# Designing a nanobody against a response regulatory domain

The target is a response regulatory domain-containing protein from Ignavibacteriota: MEILMNVIICTDSPILLNRLVTILSELSHLHVAGVTNTLDEAEAEIRKNNAQVFITAFHNIHKTVFKKLNGIKKNNSGLVVIVLTNNTAEQYLSQWKKAGADYVFDQAMHFTKLMDILAGFVYKNFLESLRSNYYDEKKPV

Our starting binder is a nanobody, numbered sequentially along its chain: QVQLVESGGGLVQVGGSLRLSCVVSGSISSSNTMGWYRQAPGKRREMVADIFSNGITVYAGSVKGRFTISRDNAKKTSYLQMNNVKPEDTGVYYCRLTQNYHYWGQGTQVTVSS

All the structures here are computed, and every verdict on binding is a prediction drawn from them, with nothing measured.

Step 1. We begin with Val58→Ala in the binder's CDR2, where valine rests against Leu17, Asn18 and Val21 of a target helix. The replacement is predicted to enhance affinity. Alanine keeps only the contact with target Val21, while the binder's framework Met47 gains target Val21 and Ser25, and its Ser31 stops packing against target Asn49. A smaller side chain may let the nanobody settle more comfortably against the helix. This design becomes the baseline, our best so far.

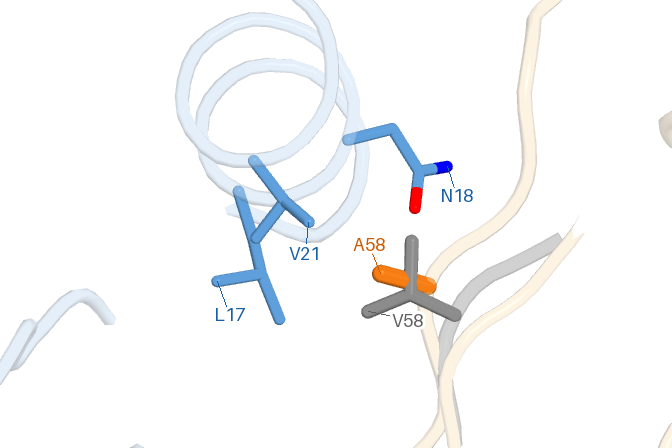
Val58→Ala beside target Leu17, Asn18 and Val21, with the old side chain gray, the new one orange and the target's residues blue. Dashes in these pictures mark polar contacts in a single prediction; the description keeps to bonds found in a majority of the models.

Step 2. Next we pair Ala58→Val with Tyr101→Gly in CDR3. The alanine touches target Val21, and the tyrosine lies against target Met1. The modelled complex is likely far looser than the baseline's. Valine recovers its old helix contacts, and glycine only grazes target Leu4. Undoing the first step presumably costs something, and glycine may add to that by removing a side chain and loosening the loop. We keep the baseline.

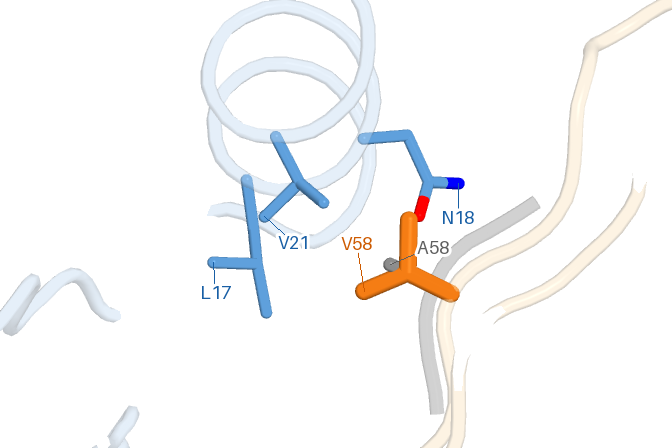
Ala58→Val with target Leu17, Asn18 and Val21.

Step 3. In CDR1 we try Ser31→Asn. The serine leans on target Lys48 and hydrogen-bonds to target Asn49. This variant looks like a better binder than the baseline in the prediction. Asparagine packs against both residues and hydrogen-bonds to the backbone of target Lys48, so its longer amide side chain seems to suit this polar patch. We carry it forward.

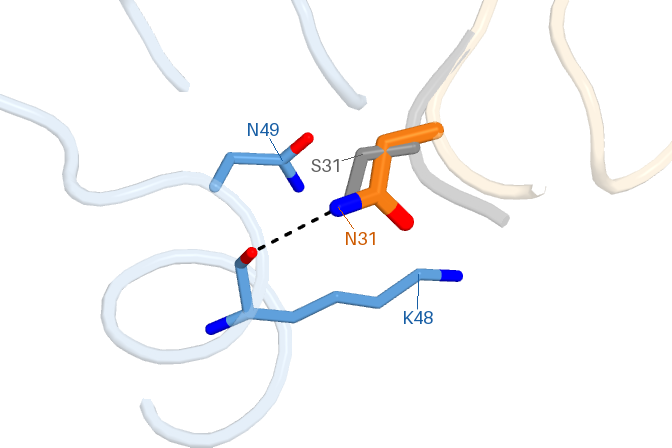
Ser31→Asn with target Lys48 and Asn49.

Step 4. Now consider Gln99→Met in CDR3, where glutamine just brushes target Leu4 and His31. The replacement is neutral for predicted affinity. Methionine only brushes target Leu4. Elsewhere, binder Thr33 and His102 gain packing on target His31, while a hydrogen bond to target Val32 and some helix contacts disappear. These changes may cancel out, and the baseline stands.

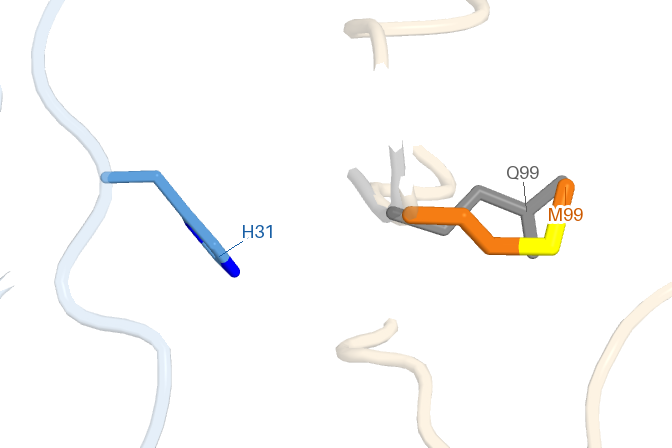
Gln99→Met near target His31.

Step 5. Here we combine Thr57→Ala in CDR2 with Tyr101→Ile. The threonine lightly touches target Leu17 and Asn18, and the tyrosine packs against target Glu2. The computed complex is likely tighter than the baseline's. Alanine keeps the same faint contacts, and isoleucine merely skims target Glu2 and Leu4. The contacts do not explain the gain, and we cannot credit either replacement alone. Both join the baseline.

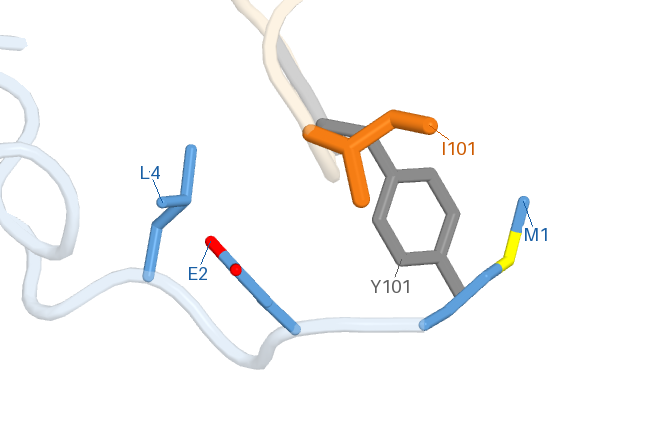
Tyr101→Ile with target Met1, Glu2 and Leu4.

Step 6. Back in CDR1, we make Ser30→Tyr, replacing a serine that hardly reaches target Lys48. In the model, the variant looks like neither a better nor a worse binder. Tyrosine both packs against that lysine and hydrogen-bonds to it. Why no benefit? Perhaps holding a flexible, water-loving side chain in place costs as much as the contact returns. Serine stays.

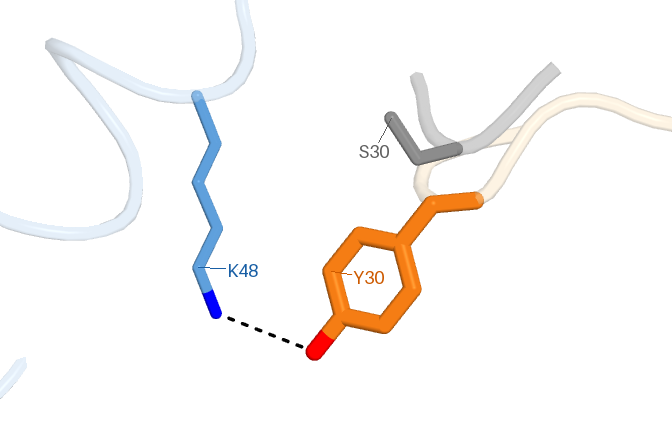
Ser30→Tyr beside target Lys48.

Step 7. We turn to Ile101→Val with His102→Asn, both in CDR3. The isoleucine skims target Glu2 and Leu4, while the histidine packs on target Leu4 and hydrogen-bonds to the backbone of target Ser28. Together, the replacements reduce predicted affinity. Valine barely reaches target Leu4, and asparagine finds no lasting contact. Binder Thr33 also loses its hydrogen bonds to target His31 and Val32, and binder Phe52 leaves target Val21. Losing the histidine ring is a plausible cause, though the pair cannot be separated. We keep neither.

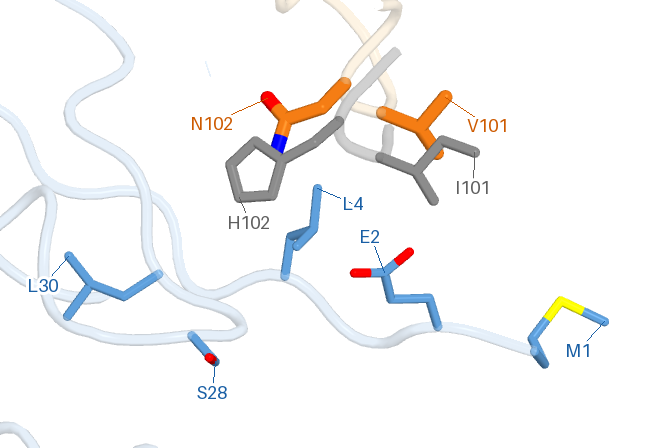
His102→Asn and Ile101→Val with target Met1, Glu2, Leu4, Ser28 and Leu30.

Step 8. Our next replacement is Thr98→Glu in CDR3, where threonine sits against His31 on a target strand. The complex is predicted to be far looser than the baseline's. No reliable binding pose emerges, so we have no new contacts to inspect. A long, charged side chain probably fits poorly in a space that suits compact threonine. The baseline is unchanged.

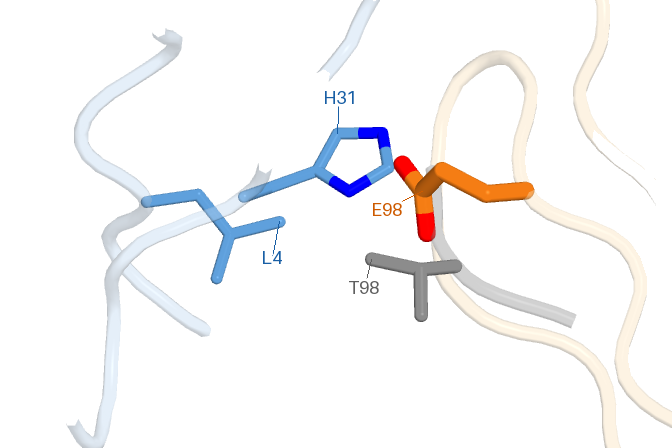
Thr98→Glu with target Leu4 and His31.

Step 9. In CDR2 we test Tyr59→His. The tyrosine hydrogen-bonds to target Asn18 through its own backbone. As computed, this variant looks no better and no worse a binder than the baseline. Histidine makes the same bond, which likely explains the tie, since both residues offer the same main-chain atoms. We retain tyrosine.

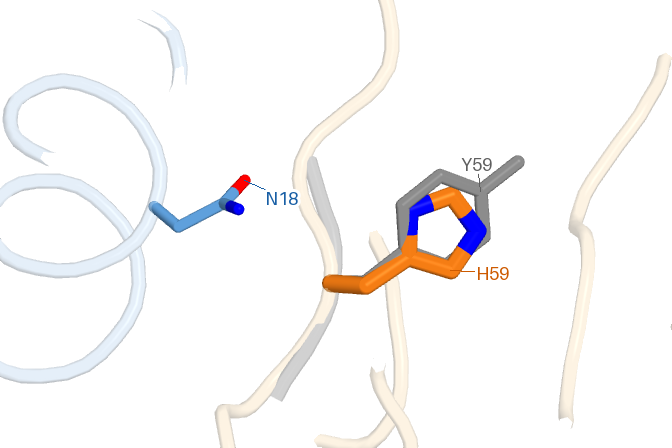
Tyr59→His beside target Asn18.

Step 10. We revisit CDR1 with Ser30→Asp, where serine still only grazes target Lys48. The replacement leaves predicted affinity about the same. Despite its opposite charge, aspartate forms no persistent contact with the lysine or anything else on the target. With serine, tyrosine and aspartate faring alike, this position seems to contribute little. Again the baseline holds.

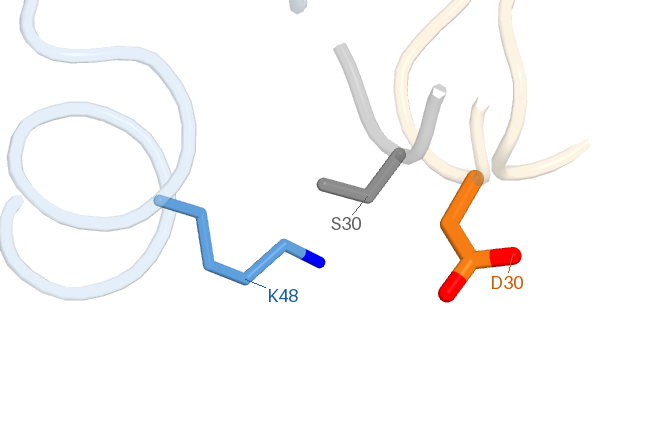
Ser30→Asp near target Lys48.

Step 11. Now we take Asn100→Gly and Ile101→Leu together. Both original CDR3 residues make only glancing contact with target Glu2 and Leu4. The modelled complex is likely no different in strength from the baseline's. Glycine brushes target Leu4, and leucine packs against target Glu2. Binder Asn31 gains a hydrogen bond to target Asn49, and binder Thr33 and His102 gain packing on target His31. Meanwhile, bonds to the backbone of target Val32 and Ser28 vanish, as does binder Phe52's contact with target Val21. It looks like an even trade, and we adopt neither replacement.

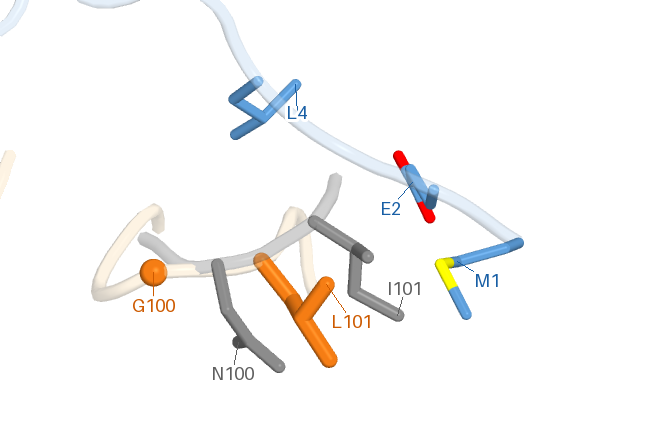
Ile101→Leu and Asn100→Gly with target Met1, Glu2 and Leu4.

Step 12. We combine Phe52→Tyr in CDR2 with Gln99→Met. The phenylalanine covers a hydrophobic patch of target Val21, Val32 and Val35, and the glutamine brushes target Leu4 and His31. This variant is predicted to be a better binder than the baseline. Tyrosine lies on target Val32, Ala33 and Val35, while methionine has no stable contact. Binder Asn31 gains a hydrogen bond to target Asn49, binder Thr33 packs on target His31, and binder Ala58 reaches target Leu17. The bonds to target Val32 and Ser28 go, along with binder Asp50's contact with target Val21.

Methionine alone was neutral in step 4, which points toward tyrosine, although that was on an earlier baseline. Its ring may sit better along the target strand. We carry both forward.

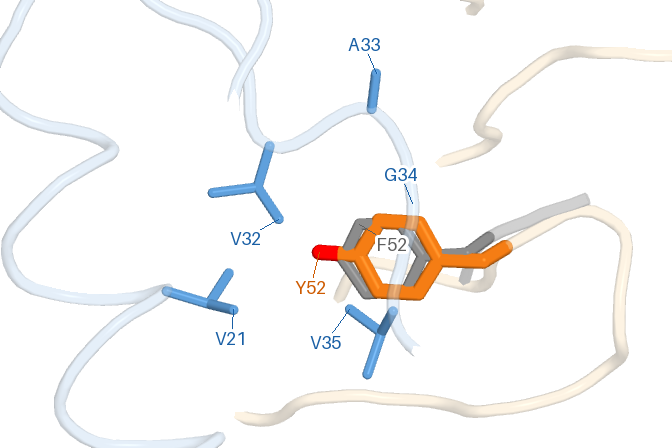
Phe52→Tyr with target Val21, Val32, Ala33, Gly34 and Val35.

Step 13. Next come Thr33→Ile in CDR1 and Ser53→Phe in CDR2. The threonine hydrogen-bonds to target His31 and packs against it, and the serine is just within reach of target Lys48. The pair greatly reduces predicted affinity, and the model settles on no trustworthy pose. Both replacements exchange a small hydroxyl side chain for a larger hydrophobic one, so lost hydrogen bonding or crowding could be responsible. We stay with the baseline.

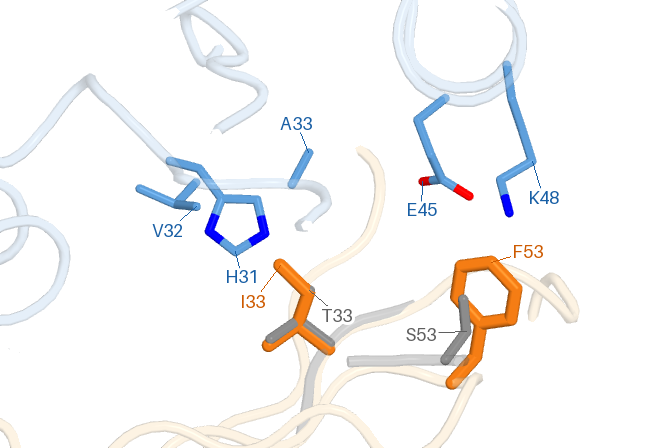
Thr33→Ile and Ser53→Phe, laid onto the baseline's pose, with target His31, Val32, Ala33, Glu45 and Lys48.

Step 14. We now make Thr33→Ile alone, replacing that same partner of target His31. The computed complex is likely far looser than the baseline's. Isoleucine packs on target Ala33 instead, and the pose shifts, with binder Ala58 losing target Leu17 and binder His102 losing target Leu4. Threonine's hydroxyl and small size probably help hold the nanobody in register. This replacement could account for step 13 by itself, leaving the effect of Ser53→Phe unknown. Threonine stays.

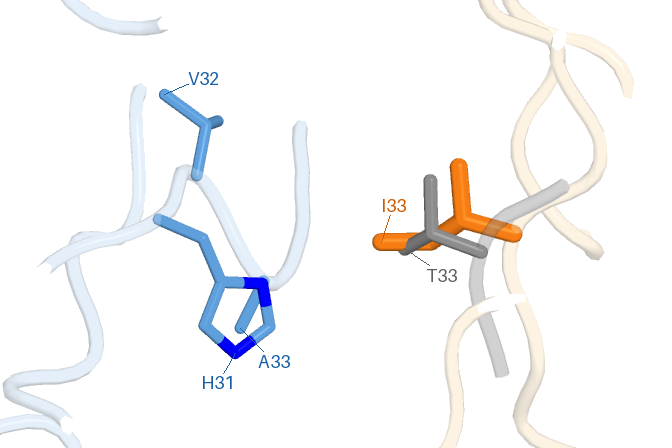
Thr33→Ile with target His31, Val32 and Ala33.

Step 15. We try Tyr52→Thr, where the ring lies across target Val32, Ala33 and Val35. The variant looks like a far worse binder in the prediction, with no dependable pose. Threonine is presumably too short to cover a patch that both phenylalanine and tyrosine can span. We keep tyrosine.

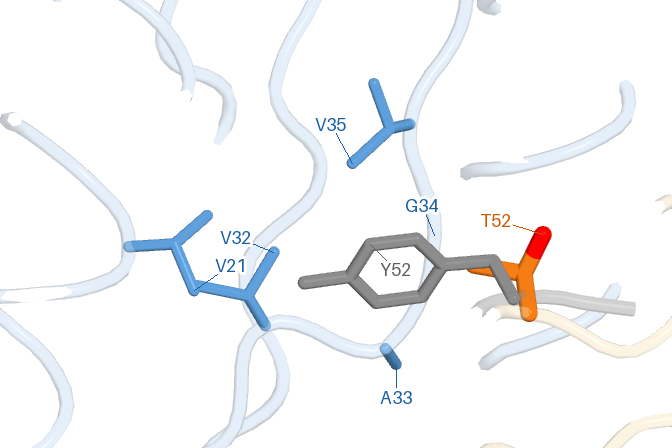
Tyr52→Thr, laid onto the baseline's pose, with target Val21, Val32, Ala33, Gly34 and Val35.

Our best design is therefore the one from step 12, carrying Ser31→Asn, Phe52→Tyr, Thr57→Ala, Val58→Ala, Gln99→Met and Tyr101→Ile. Its interface is modelled with confidence, and it is predicted to bind far better than the starting nanobody.

Here is its sequence: QVQLVESGGGLVQVGGSLRLSCVVSGSISSNNTMGWYRQAPGKRREMVADIYSNGIAAYAGSVKGRFTISRDNAKKTSYLQMNNVKPEDTGVYYCRLTMNIHYWGQGTQVTVSS

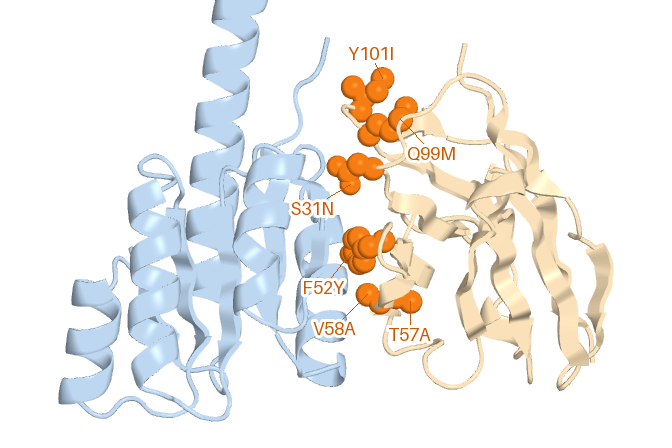
The final complex, with the target pale blue, the binder pale orange and the side chains that differ from the start as orange spheres.

So what does this target want from a binder? Along its strand, the predictions favor an aromatic ring at binder position 52, covering target Val32, Ala33 and Val35. Around target His31, they favor compact threonines at binder positions 33 and 98, the first supplying a hydrogen bond, and probably histidine at 102, which also packs on target Leu4. Binder Asn54 and Ile56 meet target Val35, though neither was varied.

Against the target helix bearing Leu17 and Val21, the predictions prefer a small alanine at binder position 58, with binder Met47 packing nearby and the backbone of binder residue 59 bonding to target Asn18. At target Lys48 and Asn49, they favor asparagine at binder position 31. Binder positions 30, 59 and 99 appear tolerant of the side chains tried.

The predictions argue against shrinking the binder's ring at 52, putting isoleucine at 33 or bringing glutamate to 98, and they suggest caution with glycine at 101. They favor a good overall fit across strand and helix, which an extra contact at the rim need not improve.